Engineer: The target is the bacterial SOS-response repressor and protease LexA, possibly a single domain: MLALSIVLKENRTNSNLSQEELAYRSNLDRIYISLLERGKRKPTLHALFSISSGLEIKTSDLIKQIESLL

The starting binder is a nanobody: QLQLVESGGGLVQPGGSLRLSCEASGFTFSSYSMYWYRQAPGKQRELVAFIKSSGDSNYADSVKGRFTISRDNAKNTVYLQMNSLRPEDTAIYYCVTAEFTKTSVALYWGKGTPVTVSS

Modelled complex:
Amino acid sequence: MLALSIVLKENRTNSNLSQEELAYRSNLDRIYISLLERGKRKPTLHALFSISSGLEIKTSDLIKQIESLL
Amino acid sequence: QLQLVESGGGLVQPGGSLRLSCEASGFTFSSYSMYWYRQAPGKQRELVAFIKSSGDSNYADSVKGRFTISRDNAKNTVYLQMNSLRPEDTAIYYCVTAEFTKTSVALYWGKGTPVTVSS
């Protein structure tokens, strides 16, 4: 949970996106993005692909970053 | 060269407190997030807390409400205040920082400071 929250926020802020903007790009709820960034929710596999698409990075790179922090 | 040096570990009774310190050198400390990991014998490592350069912090559920991470950028030091310690908190505690690239995260580890919580 912490590892995803760190990686998600790091990539979102480096792309200069608000939580609302990332949610829009990802076709997800802003509240869901907020819960993930606070470590309060486990993502579905679908959500990870949607988020990585919204961030314009490979899902595999996102997962690799998460795995490095575990 | 990048160095992270932990101190403050020791033996403490259940319910006690310890304050860990980590002094950093060899990089621009104020620009980096800092992390505390722990690893008990025979167990996988666990990220227990982190603090961003902004001061924003978060905790693993297992320590939330009992541990507090903080930083002093003037002293290049990150702290972990550990209260209400339990036997399951027994581990080697490591100070860590990270460099993010587009495709990876490189972790830089201190040597660790042992903490034992035991009657």

How does it sit?

Analyst: All structures and outcomes here are computed, not measured. Numbering is sequential along each chain rather than by an antibody scheme.

The nanobody covers a mostly helical surface. Its Tyr35, Leu47, Phe50 and Asn58 gather around target Leu2 and Ile6, while its Asp56 forms a salt bridge with target Lys9. In CDR3, Phe100 lies against target Ile6, Val7, Glu10 and Leu69, and Thr101, Thr103 and Val105 follow the target's last helix. Framework Tyr37 and Arg45 hydrogen-bond to the backbone at the target's C-terminus. Each trial is compared with the best design so far, the template.

Engineer: What do Thr101Ser and Thr103Gln do in CDR3?

Analyst: Predicted binding is essentially unchanged, so the template stays. Position 101 bonds to target Gln65 through its backbone, which serine does too, and Gln103 rests on target Asp61 as threonine does.

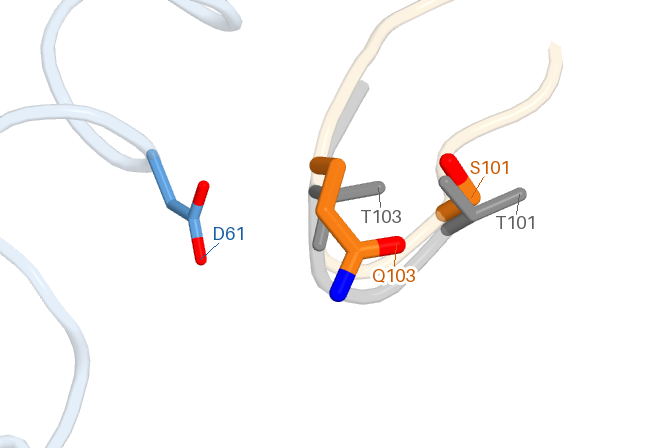
Thr101Ser and Thr103Gln with target Asp61, showing old side chains in gray, new ones in orange and target residues in blue. Each close-up shows one of several predicted models, with close polar atoms joined by dashes; a bond that most other predictions lack is treated as absent in the text.

Engineer: And Phe100Leu with Thr103Ser?

Analyst: This is expected to be a much weaker binder, with no reliable pose. Leucine may cover the target's Ile6, Val7 and Leu69 less well than the broad ring, though the trial doesn't separate the changes.

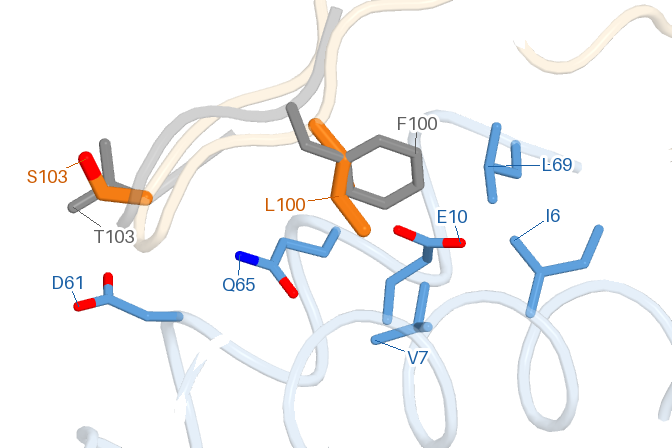
Phe100Leu and Thr103Ser with target Ile6, Val7, Glu10, Asp61, Gln65 and Leu69.

Engineer: What about Thr103Trp and Val105His?

Analyst: Predicted binding is greatly reduced, and the binder's placement becomes uncertain. The template's compact Val105 fits against target Gln65, Ser68 and Leu69, with Thr103 on target Asp61. Either larger ring might crowd that helix.

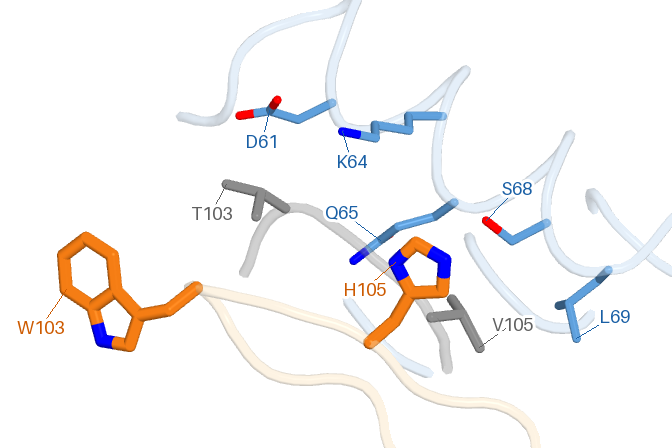
Thr103Trp and Val105His, overlaid on the template's pose, with target Asp61, Gln65, Ser68 and Leu69.

Engineer: How does Asn58Asp in CDR2 fare with Thr103Ser?

Analyst: The modelled interaction stays about the same. Asp58 still touches target Leu2 but loses the hydrogen bond to the backbone of target Arg38, while Ser103 stays on target Asp61. Since serine is tolerated here, Phe100Leu is the likelier cause of the earlier loss.

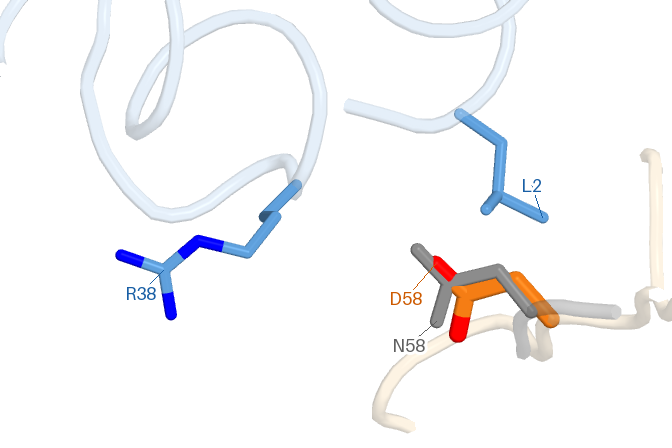
Asn58Asp with target Leu2 and Arg38.

Engineer: Suppose Asn58Lys, Phe100Asn and Thr103Arg come together.

Analyst: They are predicted to weaken binding sharply. No dependable pose emerges, so the new contacts are unknown. Replacing the ring at 100 with a small amide plausibly costs hydrophobic packing, but the added positive charges could contribute.

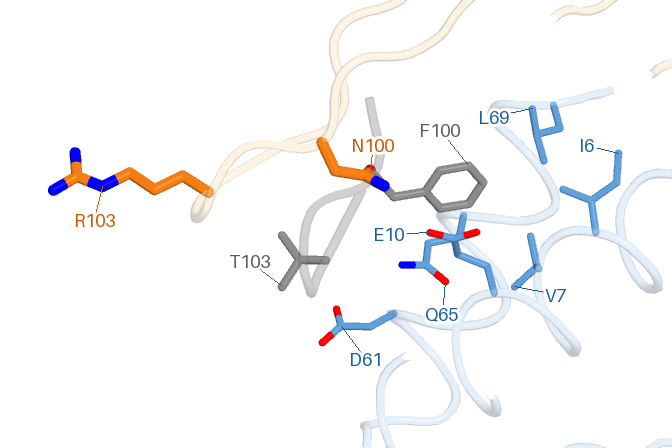
Phe100Asn and Thr103Arg, overlaid on the template's pose, with target Ile6, Val7, Glu10, Asp61 and Leu69.

Engineer: What happens with Ser33Asn in CDR1, plus Lys52Phe and Ser57Thr in CDR2?

Analyst: Predicted binding is improved, and this becomes the template. None of the old residues holds a steady contact. Now Asn33 hydrogen-bonds to target Glu10, Phe52 lies against target Ile6 and Lys9, and Phe100 reaches target Gln65. Thr57 still has no steady partner. The new contacts may help, as may removing a positive charge near target Lys9.

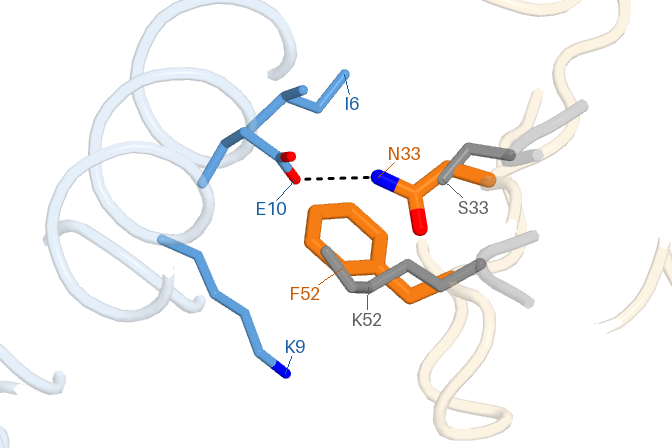
Ser33Asn and Lys52Phe with target Ile6, Lys9 and Glu10.

Engineer: From there, what do Phe52Ile and Phe100Lys give?

Analyst: The modelled interaction gets much weaker. Ile52 keeps target Lys9 but loses Ile6. Lys100 leaves target Ile6, Val7 and Glu10, only grazing Asn11, Asn14 and Gln65. Binder Arg45 and Thr101 also lose hydrogen bonds, though Asn58 gains some. A charged side chain probably suits the hydrophobic patch poorly.

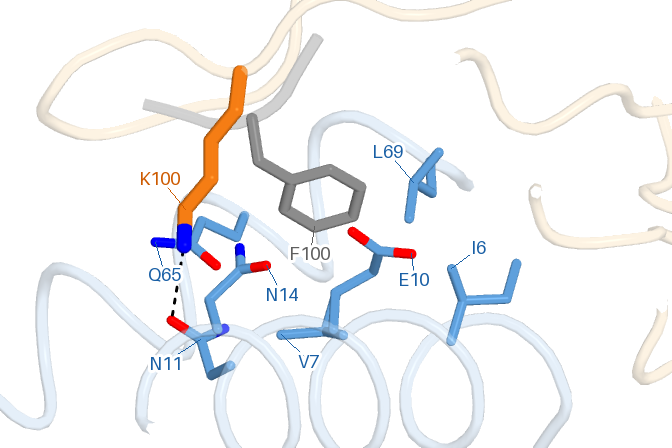
Phe100Lys with target Ile6, Val7, Glu10, Asn11, Asn14 and Gln65.

Engineer: And Asn33Arg with Asn58Gln?

Analyst: The pair is expected to reduce affinity greatly, even though Arg33 forms a salt bridge with target Glu10. Gln58 bonds to the target backbone at Glu37 instead of Arg38, and Phe52 slips off target Ile6. The longer side chains may disturb the neighbouring fit.

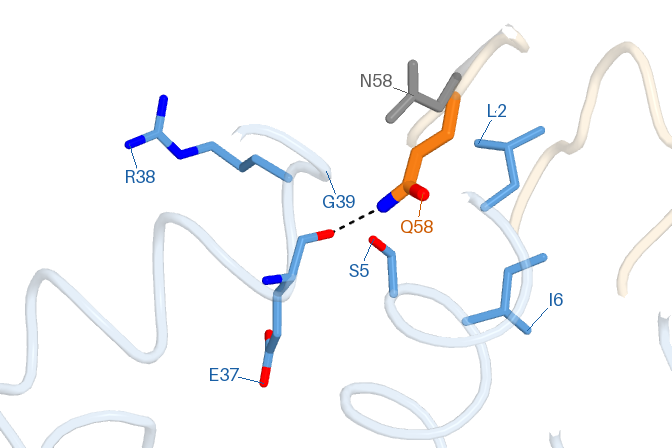
Asn58Gln with target Leu2, Glu37 and Arg38.

Engineer: How about Phe50Tyr, Thr103Glu and Ser104Thr?

Analyst: Predicted binding is about level, so none is kept. Tyr50 stays on target Leu2 and Ile6 and adds a hydrogen bond to Ser5. Thr104 bonds to target Ser68, and Glu103 remains against target Asp61. The new bonds may only repay the cost of displacing water, or be offset by putting like charges together.

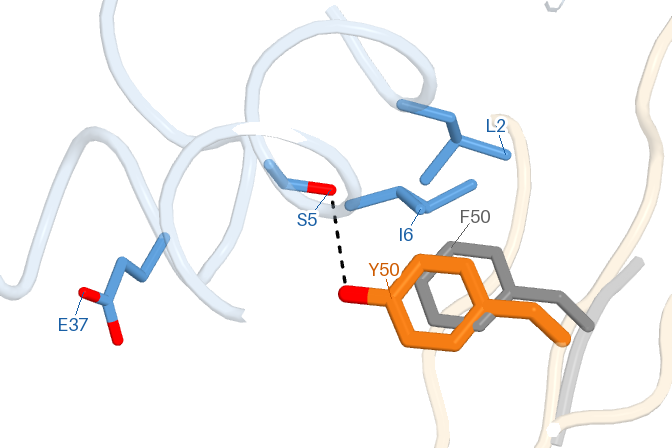
Phe50Tyr with target Leu2, Ser5, Ile6 and Glu37.

Engineer: What if Phe50Tyr comes with Asn33Lys and Thr103Lys?

Analyst: That is expected to be a far weaker binder. Tyr50 again bonds to target Ser5, Lys103 touches target Asp61, and Lys33 forms a salt bridge with target Glu10, so the contacts don't explain it. Both trials with a long, positive residue at 33 fare badly, which suggests a poor fit there without isolating it.

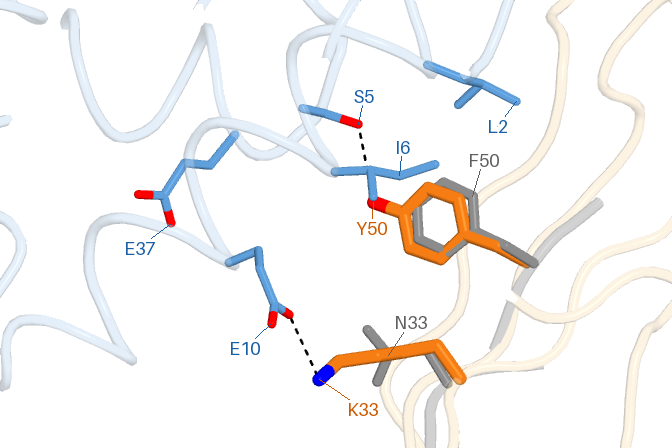
Asn33Lys and Phe50Tyr with target Leu2, Ser5, Ile6 and Glu10.

Engineer: What about the reversions Asn33Ser and Phe52Lys?

Analyst: They are predicted to weaken binding. Ser33 lacks the bond to target Glu10 here, and Lys52 merely brushes target Lys9, a like charge, without reaching Ile6. Only Ser57Thr remains, so that change alone seems not to account for the earlier gain.

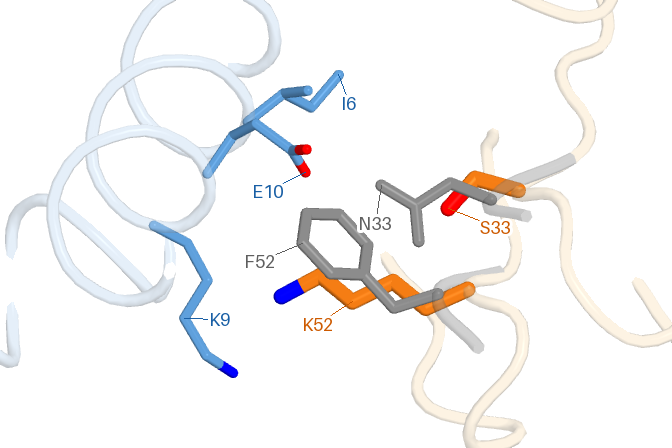
Asn33Ser and Phe52Lys with target Ile6, Lys9 and Glu10.

Engineer: How do Asp56Leu and Phe100Trp compare with the template?

Analyst: Predicted binding is reduced. Trp100 keeps the ring's contacts and adds target Leu69, which binder Val105 loses. Leu56 touches target Lys9 but cannot form the salt bridge. Either the missing charge pair or tryptophan's bulk could be responsible.

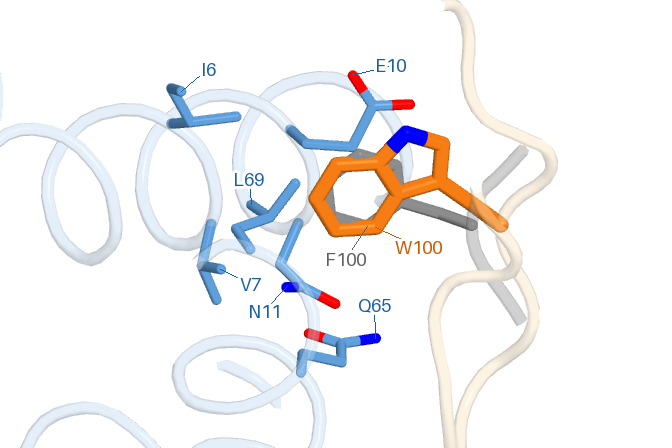
Phe100Trp with target Ile6, Val7, Glu10, Gln65 and Leu69.

Engineer: And Tyr59Trp, Phe100Asn and Val105Ile?

Analyst: The modelled interaction gets weaker. Asn100 hydrogen-bonds to target Glu10 but gives up the packing on Ile6, Val7 and Gln65. Ile105 loses target Ser68, while position 59 hardly reaches target Leu2 either way. Losing the ring is a likely cause, given the other trials at 100.

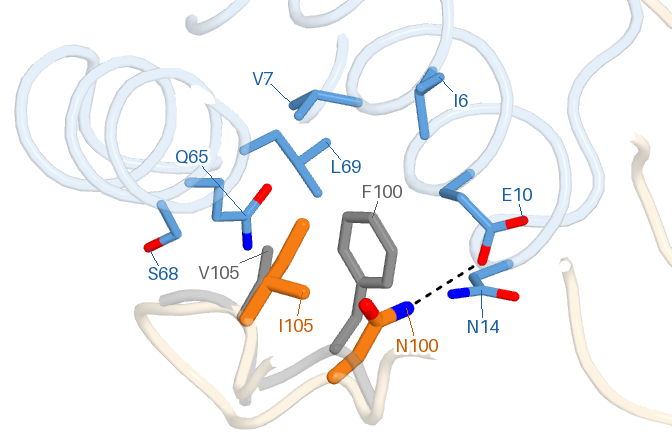
Phe100Asn and Val105Ile with target Ile6, Val7, Glu10, Gln65, Ser68 and Leu69.

Engineer: What comes of Thr103Asn and Leu107Glu in CDR3?

Analyst: They are expected to reduce affinity steeply, and the contacts offer no clear reason. Asn103 still meets target Asp61, and position 107 only skims target Ser68 and Leu69 before and after. Glutamate might unsettle the loop, but that is conjecture.

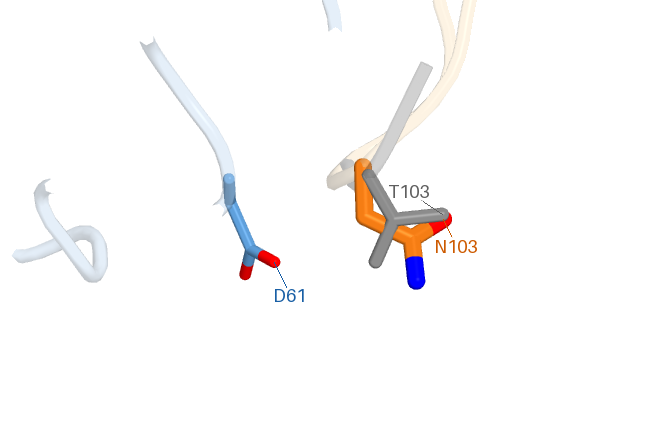
Thr103Asn with target Asp61.

Engineer: What about Phe52Ala with Asn58Leu?

Analyst: This is expected to be a stronger binder, and both changes carry forward. Leu58 trades the backbone hydrogen bond for packing across target Leu2, Ser5 and Arg38. Ala52 scarcely reaches target Lys9, so the ring at 52 is dispensable in this setting. Binder Tyr35 gains target Leu69 and Lys102 bonds to target Gln65, while Phe50 leaves target Leu2. Leucine's broader nonpolar contact may drive the gain, but neither change is tested alone.

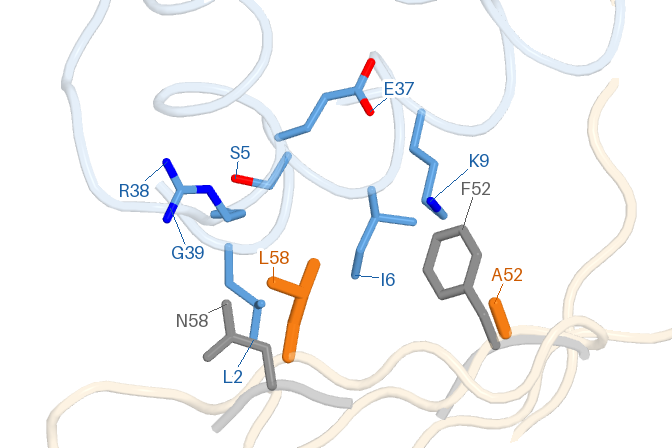
Phe52Ala and Asn58Leu with target Leu2, Ser5, Ile6, Lys9 and Arg38.

Engineer: And Asn33Ser with Ser53Ala on that template?

Analyst: They are predicted to strengthen binding and are kept. Ser33 now hydrogen-bonds to target Glu10, unlike in the designs with Lys52, so its role appears to depend on its neighbours. Binder Phe50 gains contact with that glutamate, and Lys102 loses its bond. Position 53 has no stable target contact before or after, so the contacts explain little of the gain.

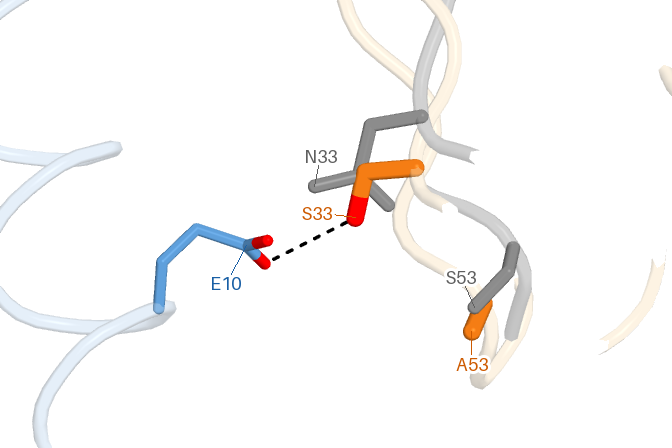
Asn33Ser and Ser53Ala with target Glu10.

Engineer: Which design is best overall?

Analyst: This last one, expected to be a much stronger binder than the start. It carries Lys52Ala, Ser53Ala, Ser57Thr and Asn58Leu: QLQLVESGGGLVQPGGSLRLSCEASGFTFSSYSMYWYRQAPGKQRELVAFIAASGDTLYADSVKGRFTISRDNAKNTVYLQMNSLRPEDTAIYYCVTAEFTKTSVALYWGKGTPVTVSS

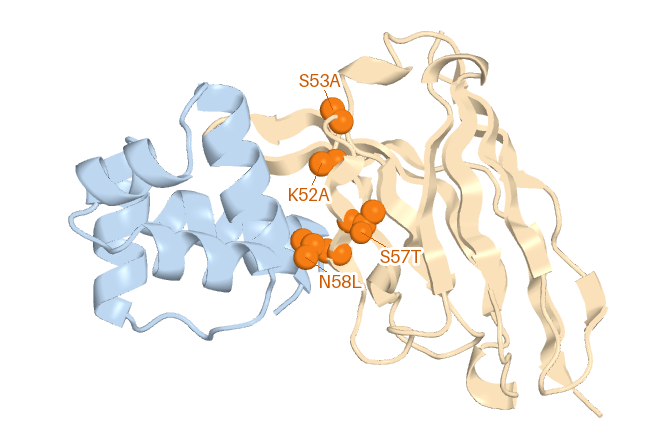
The final complex, with the target pale blue, the binder pale orange and side chains that differ from the start as orange spheres.

Engineer: So what does this target want from a binder?

Analyst: The predictions favor nonpolar cover for its helices: Phe100 on target Val7, Glu10 and Gln65, Tyr35 and Phe50 on target Ile6, Leu47 and Leu58 on target Leu2, and a compact Val105 along the last helix. Around these, they favor Asp56 opposite target Lys9 and a small hydrogen-bonding residue at 33 for target Glu10, with alanine sufficient at 52 alongside Leu58. Binder Tyr37 and Arg45 hold the target's C-terminus, though no trial varies them, and position 103 tolerates several polar residues.

With the caution that every trial combines changes, the predictions argue against replacing Phe100, long positive side chains at 33 or 52, bulky rings at 103 and 105 together, and possibly glutamate at 107. An added hydrogen bond or salt bridge does not by itself ensure better predicted binding.